The target is a conserved protein from Sulfolobus acidocaldarius.

Target sequence: MSIDKDFLLIQDMILAKTSIEKALLHVNSRNEKTVYSWVQRELSGFFRKYSKNKDLANDIIKIQECISKEDYICLKQQLLSTKKKIEDQIDLLYKSMYRRAS

Starting antibody Fv, with VH and VL each numbered sequentially: VH: EVQLVQSGAEVKKPGESLKISCKGSGYSLTDYFIGWVRQMPGEGLEWLGIILFGTGETKYSPSFQGQVTISVDKSINTAYLHWSSLKASDTAMYFCARDIGYPLFPSSSKDWKAPWGQGTLVTVSS VL: EIQMTQSPSTLSASVGDRVTITCRASQSVVDQLAWYQQKPGKAPKLLIYKTSTLQSGVPSRFSASGSGTEFTLTISGLQPDDFATYYCQQYFSLPRAFGQGTKVEIK

Structure prediction before any mutation:
């Protein structure tokens, strides 16, 4: 695999992570009555793009459930968990590039 | 501490070949991307290309594609920038640096550094 | 490929001043933006990465912000040691790209 393809996958994961980070900014700055609509709008593209991704599909379902129930603590915890998973996937992409050398 | 130590200044004539080096000291470069940067006299920084040290896989700036070659010798922990035929317009300071994109940010909380070599001045004149 | 544009090219300021340098990207680099300081005859030194994260050992008078295509570096309380040229660099995509640099001159 060329480093061009590797970096395209990494860019994709950076975009996914940034969507989650922007949603967390809404969680930390909006009032409880409006936060859910802000997060839903922010993540609409992320939900569409990754809903069939085997690693993220369950996380998306959980985020959507927290929004539907208007559960602030659930939403914040699930967004942080999803961010961590995406960070771990980025780390794995870099590690896979280095394993090609061994 | 982690260092990148570059080879010394070069004075060459047009048409000559040249290979300048960038040696890792303190740690193996195997798990890093090493980038090369040009700075022409009195001008800014220009990115030339990158190499994944462990595999030798490269990506060049389109502006420099075909003009230079980036390579590694893993046995001596060294990256290279190589010209097969120098031009007067190749006169510049050349830096190697660990690419900042790795780790992308940290999955680790450790203090992280992005070292640069001290630079190699290349002068090409008739 | 992504082009980076800095402004101003040169600025003059007095010790104690607040100065701001702007960097614009031709397309989004998300938060993958770094700032470097370079003094004459030396290699560049990383100041800030991921838009706003200070590298270890960098004085707190340096700060930065931005996202997407517009980024700023701010020096609050300019010191004599801050005379240098500053570069932004995107590291979102390959090829990488630097801004053309901003020379900060101390009056």
């Amino acid at each position: 695999m060329s480093i061009d393809k590797d970096f395209l996958l990494i860019q994709d994961m950076i975009l996914a992570k940034t969507s989650i980070e922007k949603a967390l900014l809404h969680v930390n700055s909006r009032n409880e009555k409006t936060v859910y609509s802000w997060v839903q709008r922010e993540l609409s593209g992320f939900f569409r793009k990754y809903s069939k991704n085997k690693d993220l599909a369950n996380d998306i379902i959980k985020i959507q459930e927290c929004i539907s129930k208007e559960d602030y603590i659930c939403l914040k915890q699930q967004l942080l968990s999803t961010k961590k998973k995406i960070e771990d996937q980025i780390d794995l992409l870099y590690k896979s590039m280095y394993r090609r050398a061994s | 501490e982690v260092q990148l130590v570059q080879s010394g200044a070069e004075v060459k004539k047009p048409g000559e070949s040249l290979k300048i080096s960038c040696k890792g000291s303190g740690y193996s470069l195997t798990d890093y991307f090493i980038g090369w940067v040009r700075q022409m006299p009195g001008e800014g920084l220009e990115w030339l290309g990158i190499i994944l040290f462990g595999t030798g896989e490269t990506k060049y700036s389109p502006s420099f594609q075909g003009q230079v070659t980036i390579s590694v010798d893993k046995s001596i922990n060294t990256a290279y920038l190589h010209w097969s035929s120098l031009k007067a317009s190749d006169t510049a300071m050349y830096f190697c640096a660990r690419d900042i994109g790795y780790p992308l940010f940290p999955s680790s909380s450790k203090d992280w550094k992005a070292p640069w070599g001290q630079g190699t001045l290349v002068t090409v004149s008739s | 490929e992504i082009q980076m544009t800095q402004s101003p090219s040169t600025l003059s300021a007095s010790v104690g001043d607040r100065v701001t340098i702007t960097c614009r990207a031709s397309q989004s680099v998300v938060d993958q933006l770094a700032w470097y300081q370079q003094k004459p005859g030396k290699a560049p030194k990383l100041l800030i990465y991921k838009t706003s994260t200070l590298q270890s050992g960098v004085p707190s008078r340096f700060s930065a912000s931005g996202s997407g295509t517009e980024f700023t570096l701010t020096i609050s309380g300019l010191q004599p040691d801050d005379f240098a040229t500053y570069y932004c660099q995107q590291y979102f995509s390959l090829p990488r790209a630097f801004g053309q640099g901003t020379k900060v001159e101390i009056k």

All structures here were predicted, and every effect on binding was judged from those models rather than measured.

The first step was VH D31A/T55I. In CDR-H1, D31 made a backbone hydrogen bond to target Y98, while T55 in CDR-H2 lay against target R100 and A101. The result was a much poorer predicted binder. It could not be placed reliably on the target, and neither replacement could be singled out as the cause.

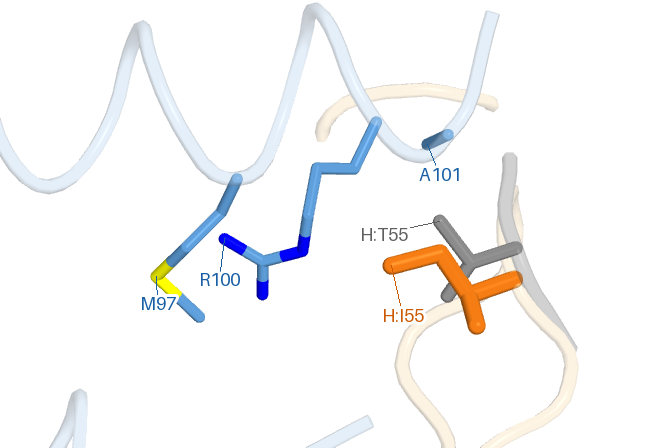
VH T55I beside target M97, R100 and A101, with the old side chain gray, the new one orange and target residues blue. Dashes in these pictures mark polar contacts in a single prediction; a bond that most other predictions lack is treated as absent in the text.

VL L94K replaced a CDR-L3 leucine that rested on target F7. This variant was a far poorer predicted binder than the incumbent, still the starting design. No dependable binding mode emerged, probably because a charged lysine was ill suited to covering a hydrophobic ring.

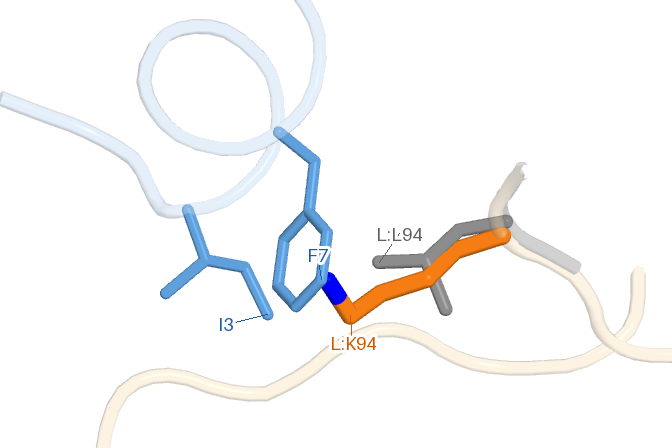
VL L94K, overlaid on the earlier pose, with target I3 and F7.

Next door, VL S93N changed a serine that only grazed target Q11. It gave a poorer predicted binder. Asparagine grazed Q11 just as lightly, and VH F105 came to lie against target Y94, so the contacts offered no clear reason for the decline.

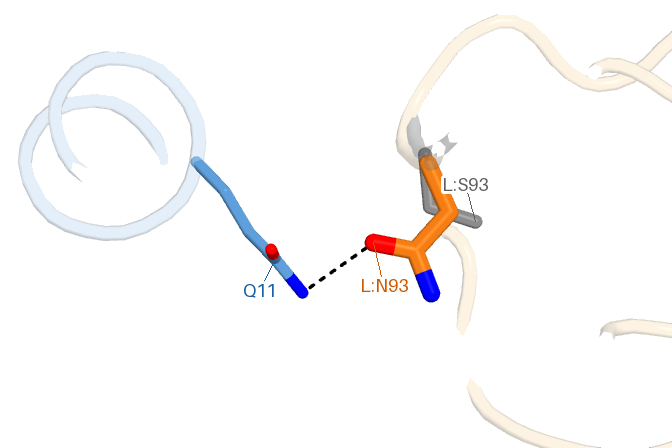
VL S93N and target Q11.

Further along CDR-L3, VL R96Y put tyrosine in place of an arginine in faint contact with target F7. A much poorer predicted binder resulted, and its position on the target was uncertain. The arginine may have mattered for shaping the loop, or the rigid ring may have lacked room.

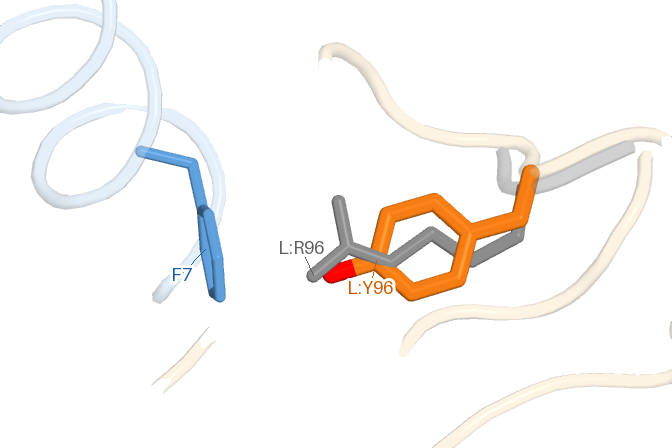
VL R96Y, overlaid on the earlier pose, with target F7.

VH F105Q altered a CDR-H3 phenylalanine that had no consistent contact with the target. The variant was about as good a predicted binder as the incumbent and was not kept. Glutamine also stayed clear of the target, suggesting that the aromatic ring was dispensable.

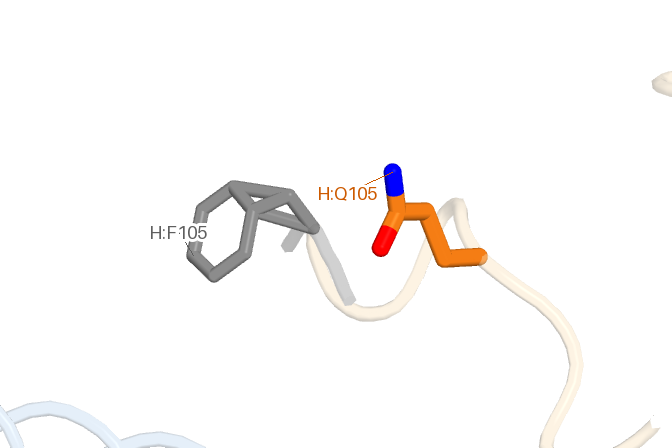
VH F105Q, with the old binder overlaid on the new pose and no target residue close enough to draw.

In CDR-L1, VL V30F replaced a valine nestled against target I14 and T18. This made a far poorer predicted binder, for which no convincing complex formed. Phenylalanine is hydrophobic too, but it was probably too bulky for the space beside this helix.

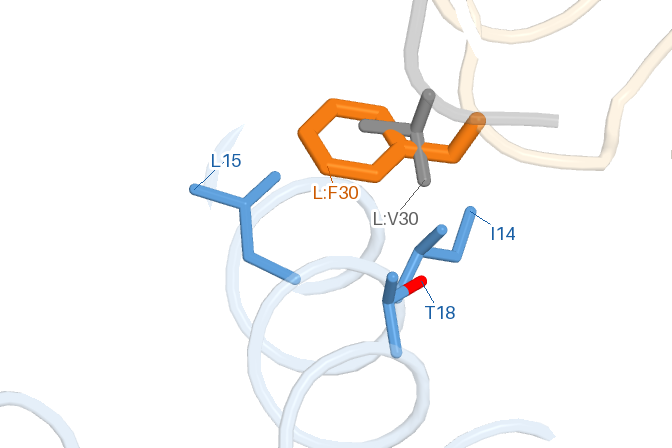
VL V30F with target I14, L15 and T18.

The neighboring replacement, VL D31L, removed an aspartate that sat near target E21, another negative charge. The design became a much poorer predicted binder and lost any well-defined placement. Relieving repulsion would ordinarily help, so the contacts did not explain this. Leucine may have been an awkward fit in polar surroundings.

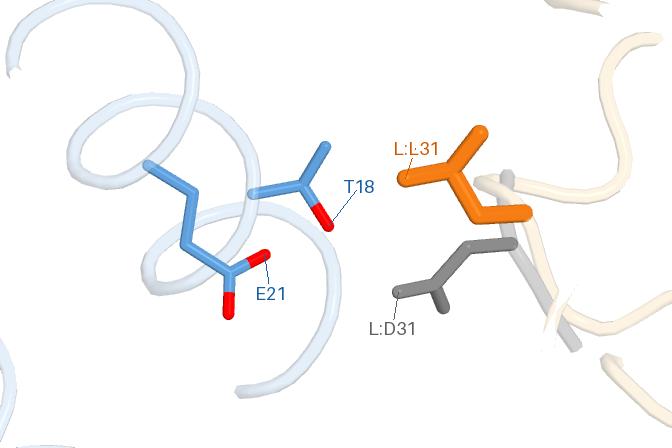
VL D31L with target T18 and E21.

The next step was VL V30A/F92L. V30 touched target I14 and T18, while F92 in CDR-L3 covered target Q11, I14 and L15 and made a backbone hydrogen bond to Q11. The pair produced a better predicted binder, which became the incumbent.

A30 kept only the T18 contact, and L92 covered the same residues as before without the hydrogen bond. Elsewhere, VH Y102 gained a hydrogen bond to target D91. Smaller hydrophobic side chains may have let VL settle more comfortably against the helix, though the credit could not be divided between them.

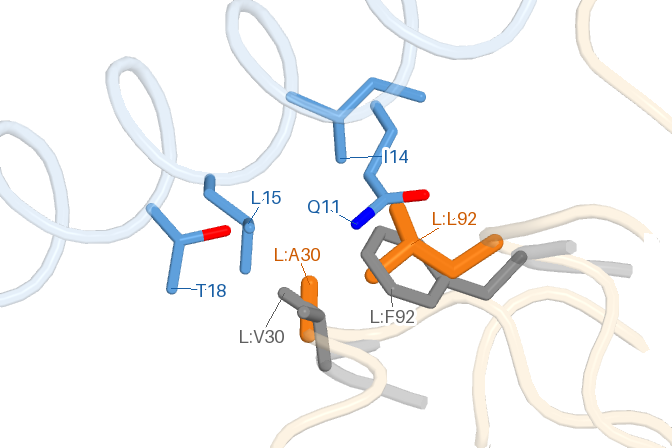
VL V30A/F92L with target Q11, I14, L15 and T18.

VH Y102I then changed that CDR-H3 tyrosine. Besides bonding to target D91, it leaned on target I90 and Y94 and formed a backbone hydrogen bond to Y94. The variant was neither a better nor a poorer predicted binder to any clear degree, and the incumbent stayed.

Isoleucine met target F7, Y94 and Y98 instead. VH G101 took over the backbone bond to Y94, and VH L52 lost touch with target M97. The gains and losses apparently balanced.

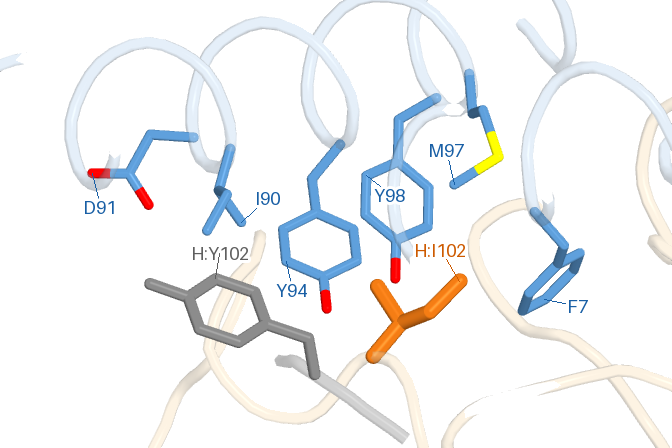
VH Y102I with target F7, I90, D91, Y94, M97 and Y98.

VL L92D swapped the leucine covering target Q11, I14 and L15 for aspartate. What came back was a far poorer predicted binder, with no trustworthy docked arrangement. Pressing a carboxylate against isoleucine and leucine would strip it of water and offer little in return, a likely source of the loss.

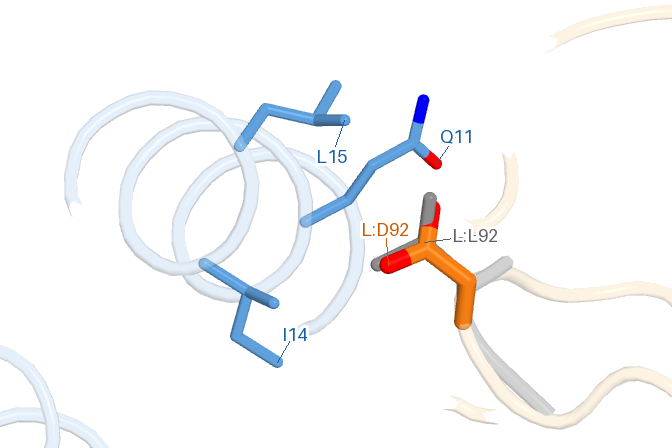
VL L92D, overlaid on the earlier pose, with target Q11, I14 and L15.

VH F105A returned to the CDR-H3 phenylalanine, which still made no lasting contact with the target. This was a better predicted binder and took over as the incumbent. Alanine did not engage the target either, so the contacts left the gain unexplained. Since glutamine had been neutral on the starting design, a very small side chain might have helped indirectly, through the shape of the loop.

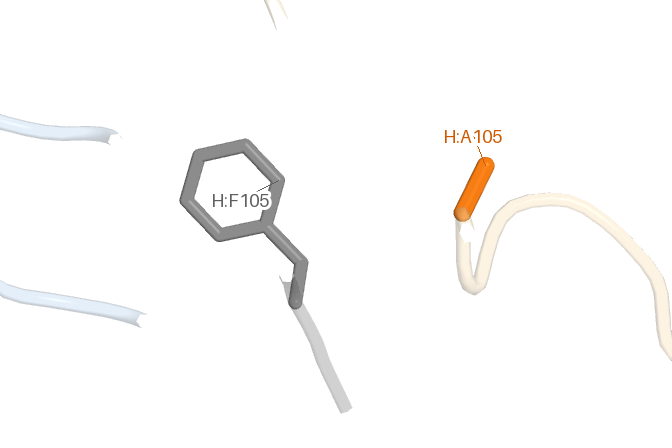
VH F105A, with the old binder overlaid on the new pose and no target residue close enough to draw.

VH Y102I was tried again on this background, where the tyrosine lay against target I90, D91 and Y94 and kept its backbone bond to Y94. The outcome was a comparable predicted binder, and tyrosine was retained.

As before, isoleucine reached target F7, Y94 and Y98, VH G101 bonded to Y94, and VH L52 let go of target M97. VL A30 also regained contact with target T18. The position seemed to accept either of these sizable, largely hydrophobic side chains.

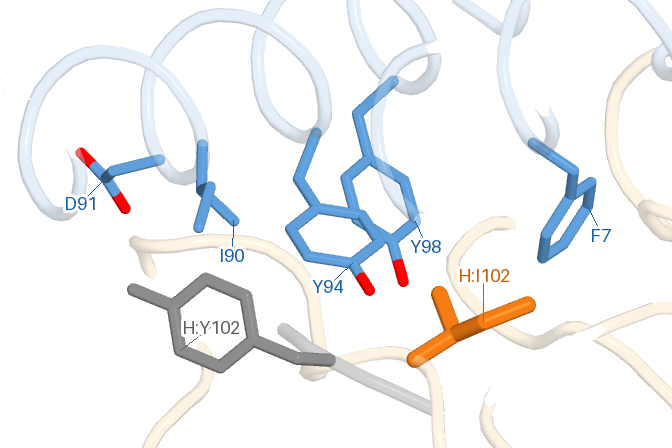
VH Y102I with target F7, I90, D91, Y94 and Y98.

With VL L92T, threonine replaced the leucine lying across target Q11, I14 and L15. It yielded a poorer predicted binder. T92 only brushed Q11 and I14 and missed L15. VL S93 moved against Q11, but VH Y102 lost its contact with target I90 and its backbone bond to target Y94. Threonine was probably too short and polar to cover the patch.

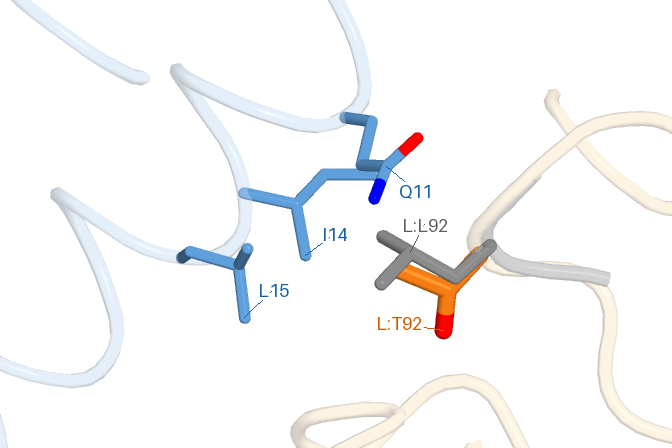
VL L92T with target Q11, I14 and L15.

VH I50N/VL S28A changed two residues in marginal contact, I50 of CDR-H2 with target I3 and S28 of CDR-L1 with target L15. Together they made a much poorer predicted binder whose placement was unresolved. A polar residue at VH 50 might have disturbed local hydrophobic packing, but neither replacement was tested alone.

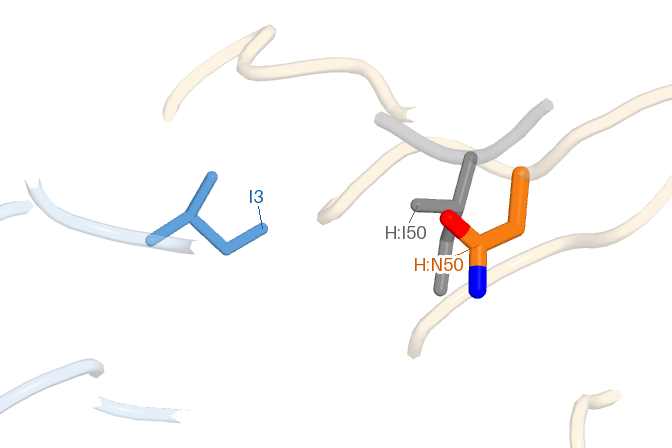
VH I50N and target I3.

VL L92Y put a ring back where leucine met target Q11, I14 and L15. The variant proved a far poorer predicted binder. Yet tyrosine touched all of those residues and restored the backbone hydrogen bond to Q11. Meanwhile VH Y102 gained target Y98, giving up target I90 and its backbone bond to target Y94. These contacts hardly accounted for so large a drop. The extra bulk and hydroxyl may have fitted badly on this mostly nonpolar patch.

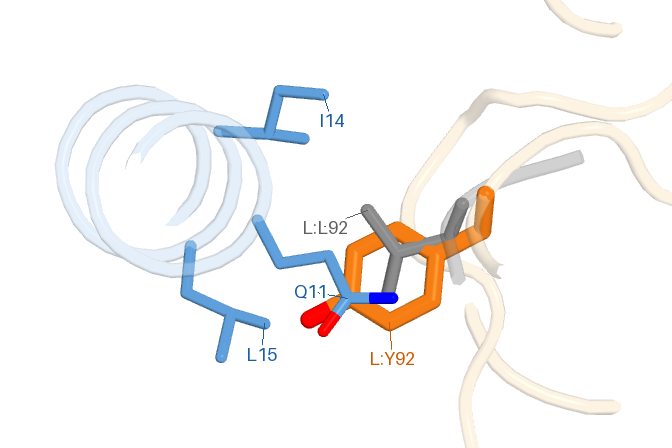
VL L92Y with target Q11, I14 and L15.

VH L52F/VL L92T replaced two leucines, one in CDR-H2 touching target M97 and the other on the target's Q11, I14 and L15. This combination was a much poorer predicted binder, and no credible complex was found. L92T alone had cost less on the same incumbent, so L52F probably added to the damage, perhaps by crowding the target helix.

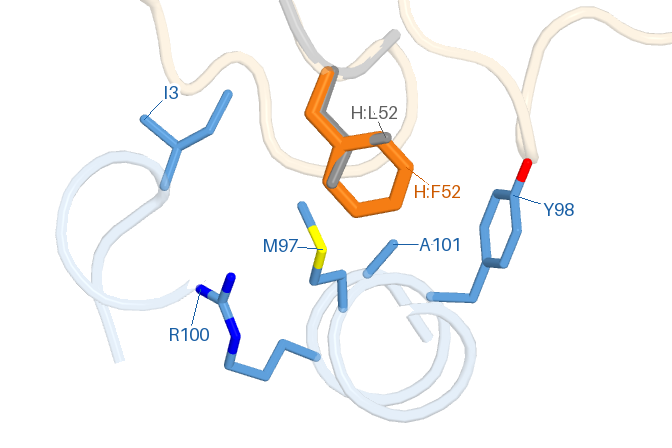
VH L52F with target I3, M97, Y98, R100 and A101.

VH D31A was then made on its own, at an aspartate that by now only skimmed target Y98. It gave a better predicted binder and became the incumbent.

Alanine sat snugly against Y98, plausibly because a methyl group suited the ring better than a carboxylate did. VH L52 shifted from target M97 to I3 and A101, while VH Y102 lost target I90 and its backbone bond to target Y94. The result cast suspicion on T55I in the first step, although the background had changed since then.

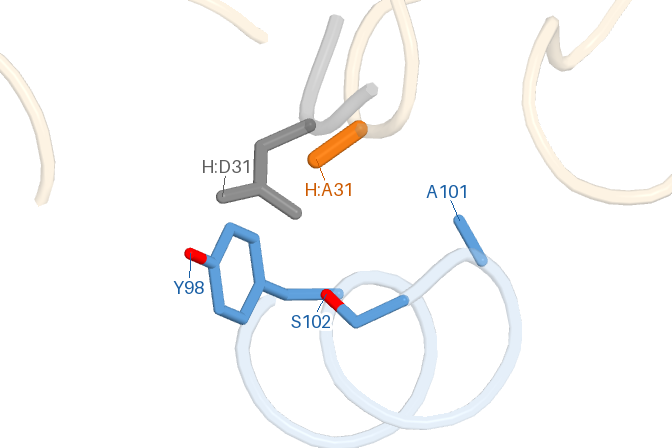
VH D31A with target Y98, A101 and S102.

The best design overall carried VH D31A/F105A and VL V30A/F92L. It was a far better predicted binder than the start, with an interface modelled at moderate confidence.

Final sequence: VH: EVQLVQSGAEVKKPGESLKISCKGSGYSLTAYFIGWVRQMPGEGLEWLGIILFGTGETKYSPSFQGQVTISVDKSINTAYLHWSSLKASDTAMYFCARDIGYPLAPSSSKDWKAPWGQGTLVTVSS VL: EIQMTQSPSTLSASVGDRVTITCRASQSVADQLAWYQQKPGKAPKLLIYKTSTLQSGVPSRFSASGSGTEFTLTISGLQPDDFATYYCQQYLSLPRAFGQGTKVEIK

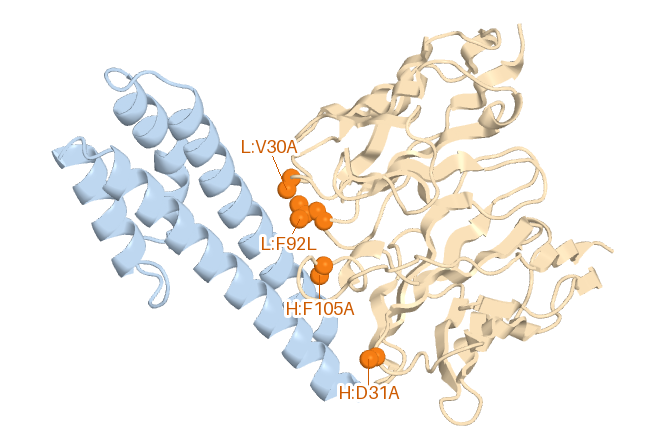
The whole final complex, with the target pale blue, the binder pale orange and side chains that differ from the start as orange spheres.

Taken together, the predictions favored compact hydrophobic side chains against this target's helices. On VL, that meant L92 over target Q11, I14 and L15, and L94 on target F7, with Q32 also meeting target I14. A small residue suited VL 30, although alanine was tested only alongside F92L.

On VH, the models favored alanine at 31 against target Y98, leucine at 52 by target I3 and A101, and tyrosine or isoleucine at 102 against target Y94. Alanine was also preferred at VH 105, away from direct contact. VH T55 lay against target R100 and A101. Three unvaried VH residues supported the interface too: F33 covered target I3, F7 and M97, while E57 and K59 formed salt bridges to target R100 and D4, respectively.

The predictions argued against aspartate, threonine or tyrosine at VL 92, lysine at VL 94, and a bulky ring at VL 30, VL 96 and probably VH 52. They also favored keeping VL D31 and S93, whose value was not apparent from their contacts.